The target is the Holliday junction resolvase RuvC from Bacteroidota.

Target sequence: MKILGIRNAPSKIRFCIIDGDKTTFTFSNHDNENKIDMPKSLKTEAETYQWVKSEYKRIFDKYGPFDHMAIKQNENVPTRYSSVKPVMFLDCLATMIAIENNTSFSSHAYNSLGTKSKEVVSFIESKVTKSKTNWDVQMADAIAAAIKNLL

Starting minibinder sequence: MSKKERLEKRIRELEERMAEARSDIRDIEREFKELRKRFRKRGVGDNSEARRAEREVKAQFRFVLNVIEERHKEAMREL

The two are predicted to dock like this:
Amino acid sequence: MKILGIRNAPSKIRFCIIDGDKTTFTFSNHDNENKIDMPKSLKTEAETYQWVKSEYKRIFDKYGPFDHMAIKQNENVPTRYSSVKPVMFLDCLATMIAIENNTSFSSHAYNSLGTKSKEVVSFIESKVTKSKTNWDVQMADAIAAAIKNLL
Amino acid sequence: MSKKERLEKRIRELEERMAEARSDIRDIEREFKELRKRFRKRGVGDNSEARRAEREVKAQFRFVLNVIEERHKEAMREL
Repeated sequence: MKILGIRNAPSKIRFCIIDGDKTTFTFSNHDNENKIDMPKSLKTEAETYQWVKSEYKRIFDKYGPFDHMAIKQNENVPTRYSSVKPVMFLDCLATMIAIENNTSFSSHAYNSLGTKSKEVVSFIESKVTKSKTNWDVQMADAIAAAIKNLL
Repeated sequence: MSKKERLEKRIRELEERMAEARSDIRDIEREFKELRKRFRKRGVGDNSEARRAEREVKAQFRFVLNVIEERHKEAMREL
């Protein structure tokens, strides 16, 4: 299987490519592109969403086809709607691009992954090679969502 | 600012967030309608995955809306 894992944040997107099966799998882009940064030149929500849609399309075109796309969703504890809304919209956009590419999809909170933010890095470190760049909670989130979907 | 004035300000802010969340749900519905139209134009028959995706995305927004609505009810009871 080849699974795209995604963790969206307001100003950056983490992604991983997991190749293999439930028993034997690898983090294939650990030493390659694994993050997309939002340009600061984007002025409006519409510009941001259009740019992000084109970036998701680029990922599917360059690294696809994928057998599945898995999203680690935000935990949606809303102290402020303005802080959670952008991530939920990015998840929506990624899902729409997966559908356009005939790619099945799933979204996961920590509860369904059997972990939590304090534990997810340690959980994933035992299973894959650390990424050369951008090794953090958000990268581990993306990987956890992806490996959950290995058959 | 008095306690009553702070509470009234919070109620207005919560009402604005509820209206925004409801508008965002409608925007999502439009986006998925447009997606299904593109599928029909390409001759793809079954839109079941697009409909499931719409339900799941809307459920996330509705969860947040429900939390805001509960905070609004609490603030209104205090007024």

All structures and effects on binding here are computed predictions, and none has been tested by experiment.

Carrying I68F, the binder is predicted to bind far better than the starting design. In the binder's second helix, I68 rests against the target's Y81. Phenylalanine keeps that contact and also reaches the target's P78. A broad aromatic ring suits both tyrosine and proline, so the gain probably comes from covering more of this patch. This design becomes the running best.

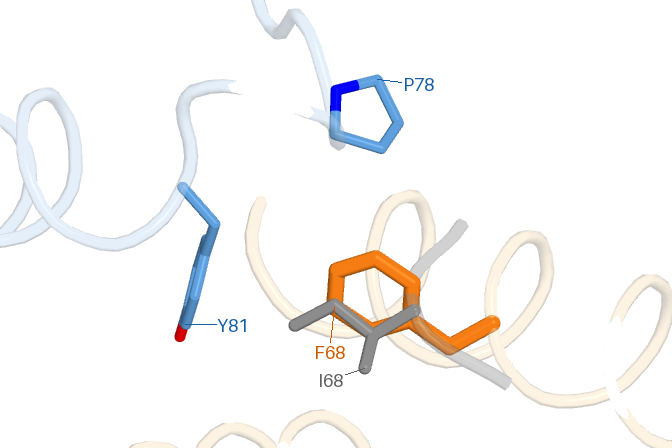
I68F beside the target's P78 and Y81, with the old side chain in gray, the new one in orange and target residues in blue. These views use one predicted model apiece and draw its polar contacts as dashes; a bond that most other predictions lack is treated as absent in the text.

The thing to know about L35H with F63D is that the pair greatly weakens the predicted interaction. In the binder's first helix, L35 lies against the target's M96 and E100; histidine hydrogen-bonds to both and also touches I99. In the second helix, F63 covers the target's N76 and P78, whereas aspartate only grazes N76. Both replacements trade nonpolar surface for polar groups, and either could be responsible. Neither is kept.

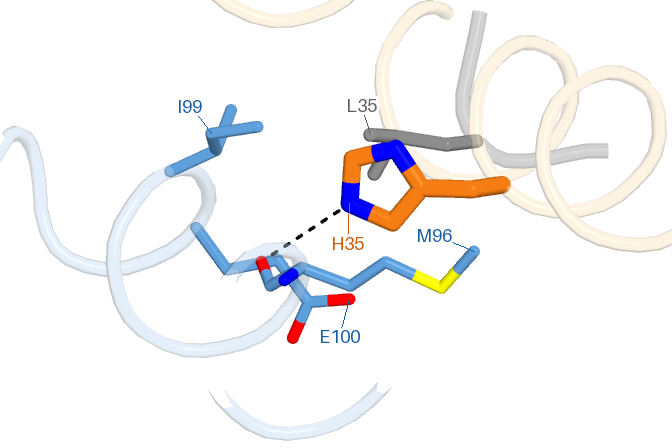
L35H with the target's M96, I99 and E100.

Change: F61R. Predicted effect on the binder's hold on the target: far looser. F61, in the binder's second helix, sits among the target's Y81, M88 and F89. With arginine there, the binder cannot be placed reliably, so its new contacts are unknown. A flexible, charged side chain is plausibly a poor match for this largely nonpolar cluster. F61 stays.

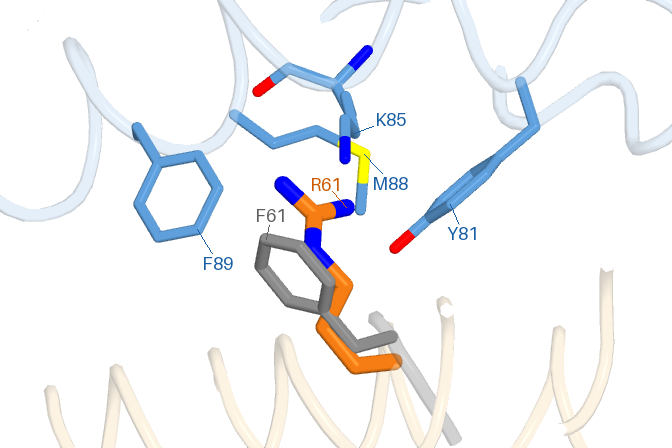
F61R laid onto the earlier design's pose, with the target's Y81, K85, M88 and F89.

Carrying D24T and R38S, both in its first helix, the binder is expected to bind far worse than the running best. D24 hydrogen-bonds to the target's Y81, forms a salt bridge with K85 and touches F89; threonine merely leans on K85. Serine at 38 gives up a salt bridge to the target's E100, and the binder's E20 also loses K85. With losses in separate places, neither replacement can be singled out, and both are dropped.

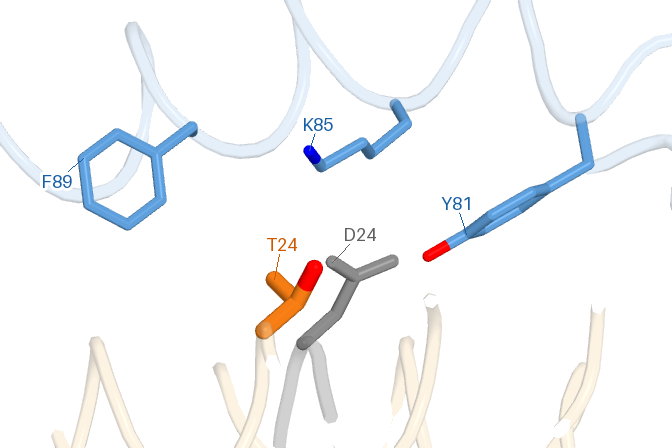
D24T near the target's Y81, K85 and F89.

The thing to know about K33R with F68L is that it weakens the modelled interaction. Binder position 33, in the first helix, makes no lasting target contact with either side chain. Leucine at 68 loses the ring's contacts with the target's P78 and Y81, making it the likelier cause. Being nonpolar is apparently not enough at 68, where reach and shape also seem to count. The running best stands.

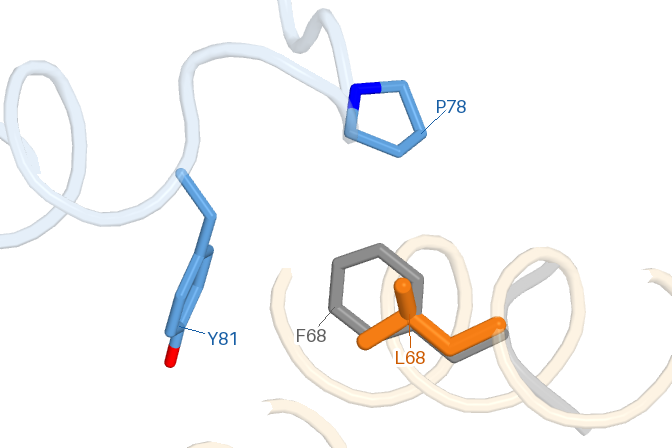
F68L beside the target's P78 and Y81.

Change: F61W and V64N. Effect on the computed hold: far looser. In the binder's second helix, F61 meets the target's Y81, M88 and F89, while V64 meets P78 and Y81. The new design has no dependable placement. Tryptophan may be too bulky, asparagine too polar, or both, and neither is carried forward.

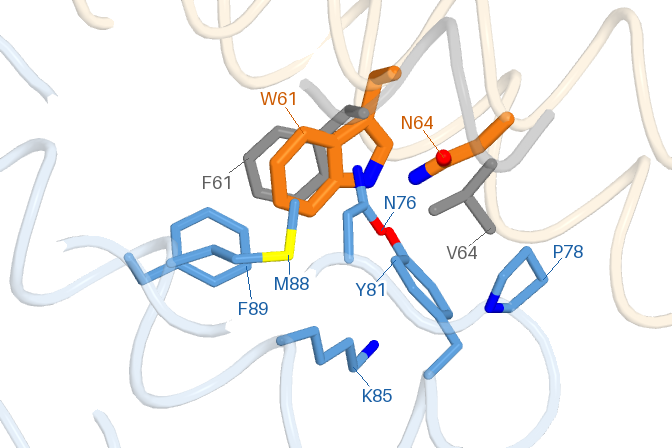
F61W and V64N laid onto the earlier design's pose, with target residues including P78, Y81, M88 and F89.

Carrying Q60Y and V64Q, the binder is predicted to bind worse than the running best. Q60, also in the second helix, makes a backbone hydrogen bond with the target's N76. Tyrosine instead lies against the target's V77 and P78 and bonds to the P78 backbone, while glutamine at 64 loses valine's contacts with P78 and Y81. The whole binder sits differently, which makes any local explanation uncertain. The design is set aside.

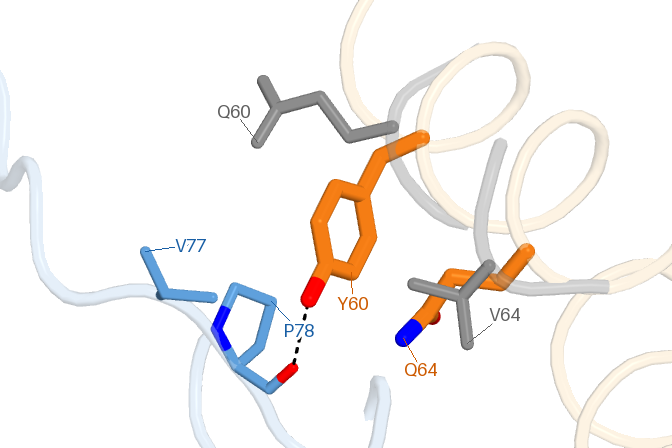
Q60Y and V64Q near the target's V77 and P78, with the old binder laid onto the new pose.

The thing to know about A21I with A53G is that the pair greatly strengthens the predicted interaction. In the binder's first helix, isoleucine at 21 touches the target's Y81 as alanine does, but offers more nonpolar surface. In the second, A53 rests on the target's F105, while glycine only skims T95, I99 and F105. The binder's E49 and R52 gain contacts with F105, perhaps because removing a methyl group allows a closer approach. The credit cannot be divided, and both replacements join I68F in the running best.

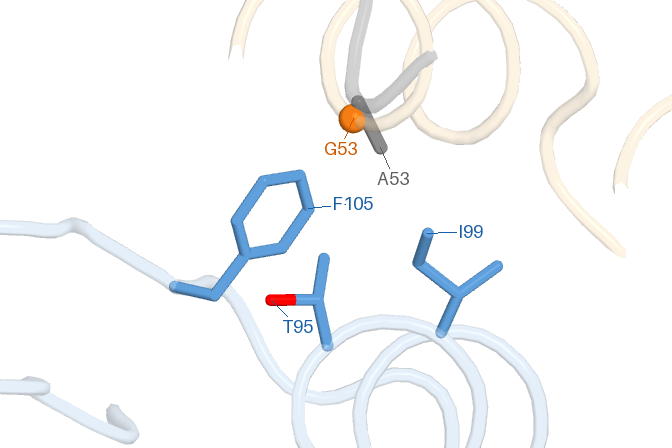
A53G with the target's T95, I99 and F105.

Change: E31T and F61H. Expected effect on the binder's hold: far looser. Threonine at 31, in the first helix, preserves glutamate's contact with the target's M96. Histidine at 61 keeps the target's M88 but loses F89, and the binder's I28 comes away from F89 and C92. The smaller, more polar ring is the likelier culprit, though it is not tested alone. Both replacements are dropped.

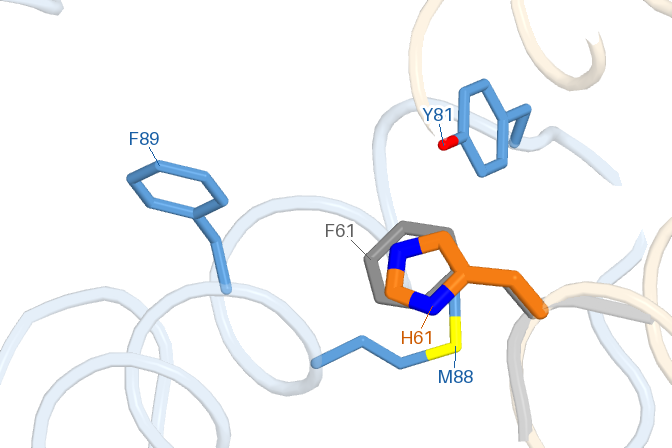
F61H among the target's Y81, M88 and F89.

Carrying D24L and L35F, the binder is computed to bind far worse than the running best. No trustworthy arrangement of the complex emerges. Leucine cannot supply the hydrogen bond to the target's Y81 or the salt bridge to K85 that D24 makes. Phenylalanine may also crowd the place where L35 fits against the target's M96, I99 and E100. The running best is unchanged.

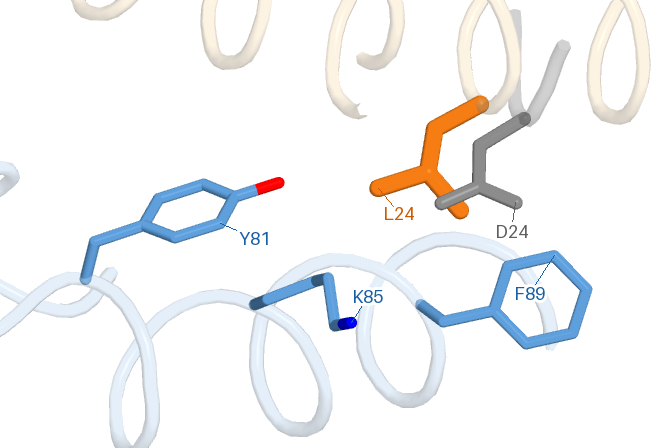
D24L with the target's Y81, K85 and F89.

The thing to know about D24F with E49M is that it sharply weakens the modelled interaction. Methionine at 49, in the binder's second helix, keeps the target's F105 and adds I99 and T103. Phenylalanine at 24 only rests on the target's K85, giving up the salt bridge, the hydrogen bond to Y81 and the contact with F89. Those losses seem to outweigh anything methionine offers, and neither replacement is kept.

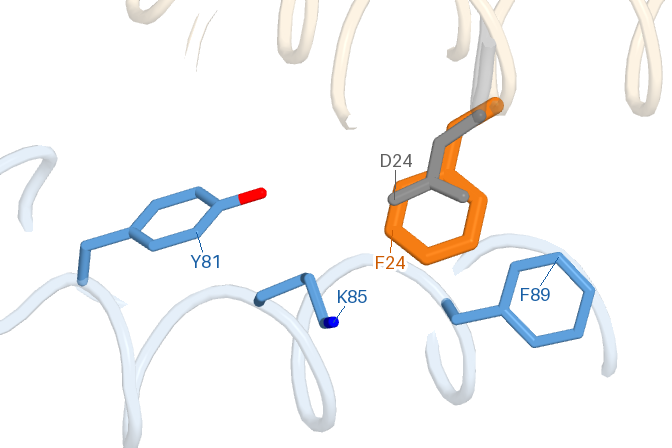
D24F near the target's Y81, K85 and F89.

Change: F61V. Predicted effect on the hold: far looser. Valine touches the target's Y81 and M88 but falls short of F89, which phenylalanine reaches. Because this replacement comes alone and stays nonpolar, it suggests that binder position 61 needs the size and flat shape of the ring as well as its hydrophobicity. F61 is retained.

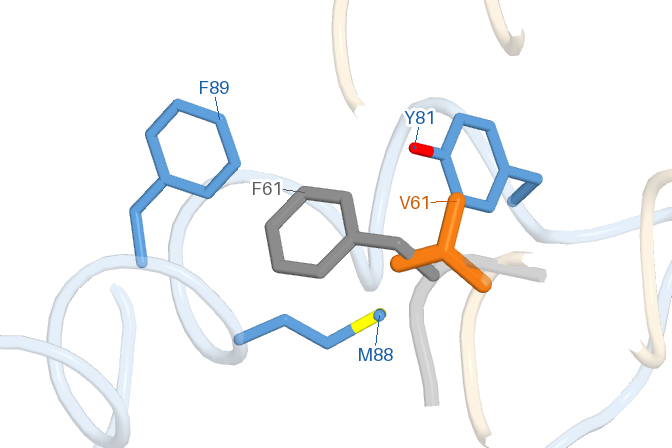
F61V among the target's Y81, M88 and F89.

Carrying Q60Y alone, the binder is expected to bind far worse than the running best. Here Q60 touches the target's Q73; tyrosine keeps that, adds N76 and M88, and hydrogen-bonds to the N74 backbone. Elsewhere, the binder's E20 and D24 lose packing against the target's Y81, and E49 leaves F105. The larger ring may disturb the overall fit, although the contacts do not clearly explain so large a loss. Q60 stays.

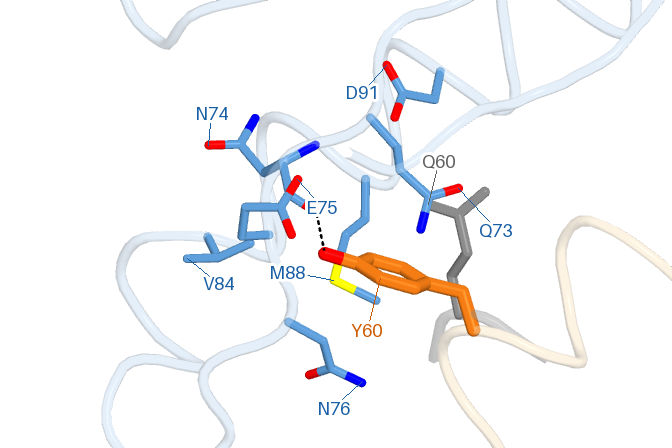
Q60Y with target residues including Q73, N74, N76 and M88.

The thing to know about I28L with R71L is that the pair greatly weakens the predicted interaction. In the binder's first helix, leucine at 28 touches the target's F89 and C92 just as isoleucine does. In the second, leucine at 71 loses arginine's hydrogen bonds to the target backbone at P78 and T79, and the binder's V64 parts from V84 and M88. Either the missing bonds or the altered branching at 28 could matter. Both replacements are dropped.

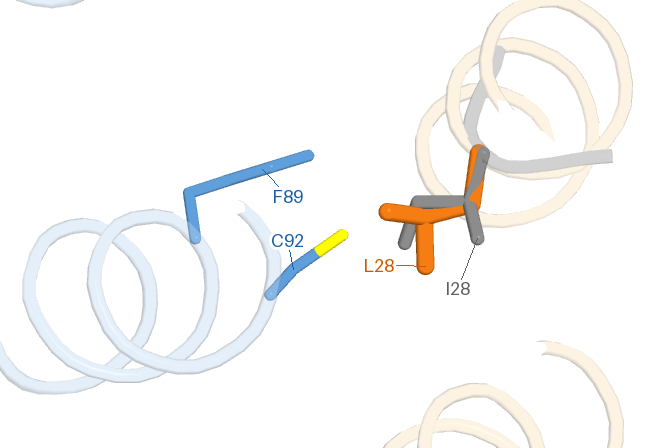
I28L beside the target's F89 and C92.

Change: R17D and F39R, both in the binder's first helix. Effect on the computed hold: tighter. R17 hardly reaches the target's Y81, whereas aspartate lies against it, bonds to its backbone and forms a salt bridge with R80. The binder's E13 and E16 also pair with R80, suggesting that an acidic patch suits this target arginine. At 39, phenylalanine touches the target's I99 and E100; arginine keeps I99 and hydrogen-bonds to its backbone and to N102. Either replacement may drive the gain, and both enter the running best.

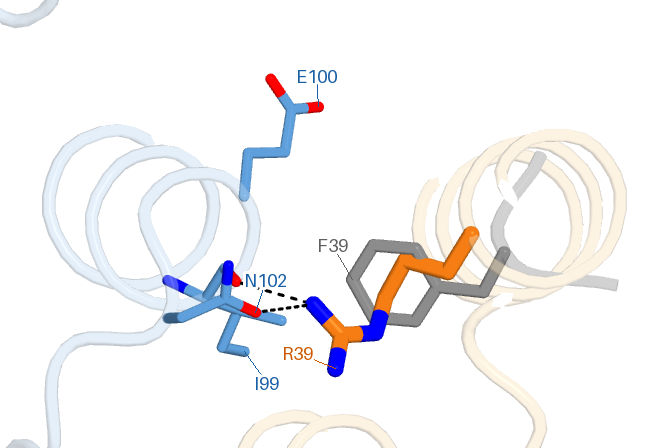
F39R with the target's I99, E100 and N102.

Carrying E20Q and D24S, the binder is predicted to bind much like the running best. Both first-helix positions lose their salt bridges to the target's K85. However, glutamine still touches the target's Y81, and serine keeps the hydrogen bond to Y81 and the contact with F89. Threonine and phenylalanine at 24 keep neither, so these may matter more than charge, at least in this design. The running best retains E20 and D24.

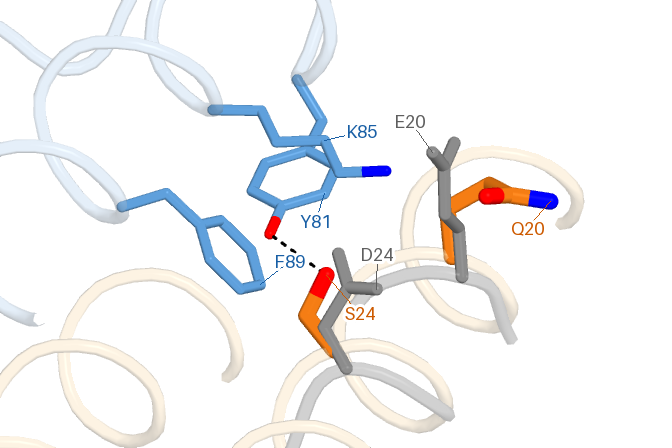
E20Q and D24S near the target's Y81, K85 and F89.

The thing to know about R71Y is that it leaves the predicted interaction about as it is. The binder's R71 now hydrogen-bonds to the target backbone at V77 and P78, which tyrosine only brushes. Those bonds appear dispensable here, a reason not to blame the earlier I28L and R71L result on the lost arginine alone. R71 stays.

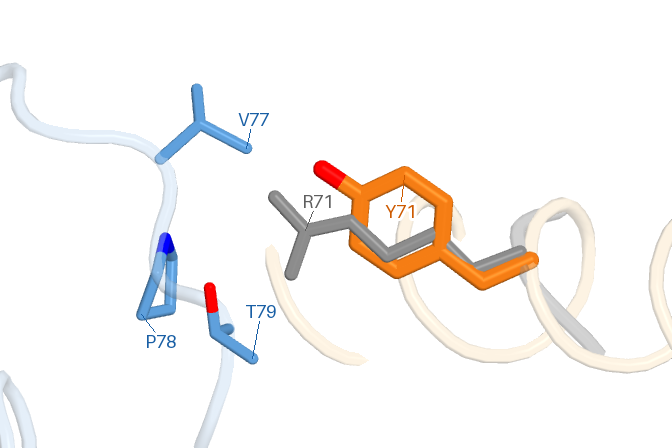
R71Y beside the target's V77, P78 and T79.

The best design overall carries R17D, A21I, F39R, A53G and I68F. Its interface is modelled with confidence, and it is predicted to bind far better than the start.

Final sequence: MSKKERLEKRIRELEEDMAEIRSDIRDIEREFKELRKRRRKRGVGDNSEARRGEREVKAQFRFVLNVFEERHKEAMREL

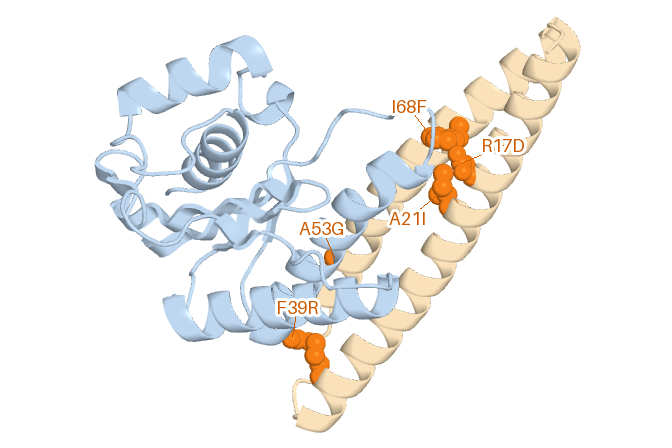
The whole final complex, with the target in pale blue, the binder in pale orange and side chains that differ from the start as orange spheres.

The predictions favor a binder with phenylalanine at 61, against the target's M88 and F89, and at 68, against Y81 and the loop before it. Nonpolar side chains at binder positions 28, 35 and 64 accompany these rings, although their alternatives appear only in paired replacements. Position 24 seems to need a small polar residue, aspartate or serine, that hydrogen-bonds to the target's Y81. Isoleucine at 21 with glycine at 53 is favored as a pair, as is aspartate at 17, facing the target's R80, with arginine at 39, facing I99 and N102.

The predictions argue against charged, polar or differently sized residues at binder position 61, aliphatic residues in place of the ring at 68, bulky nonpolar groups at 24 and tyrosine at 60. Salt bridges to the target's K85 and the hydrogen bonds from the binder's R71 look optional in the best design, and added contacts elsewhere do not reliably make up for disturbing the fit around the target's Y81, M88 and F89.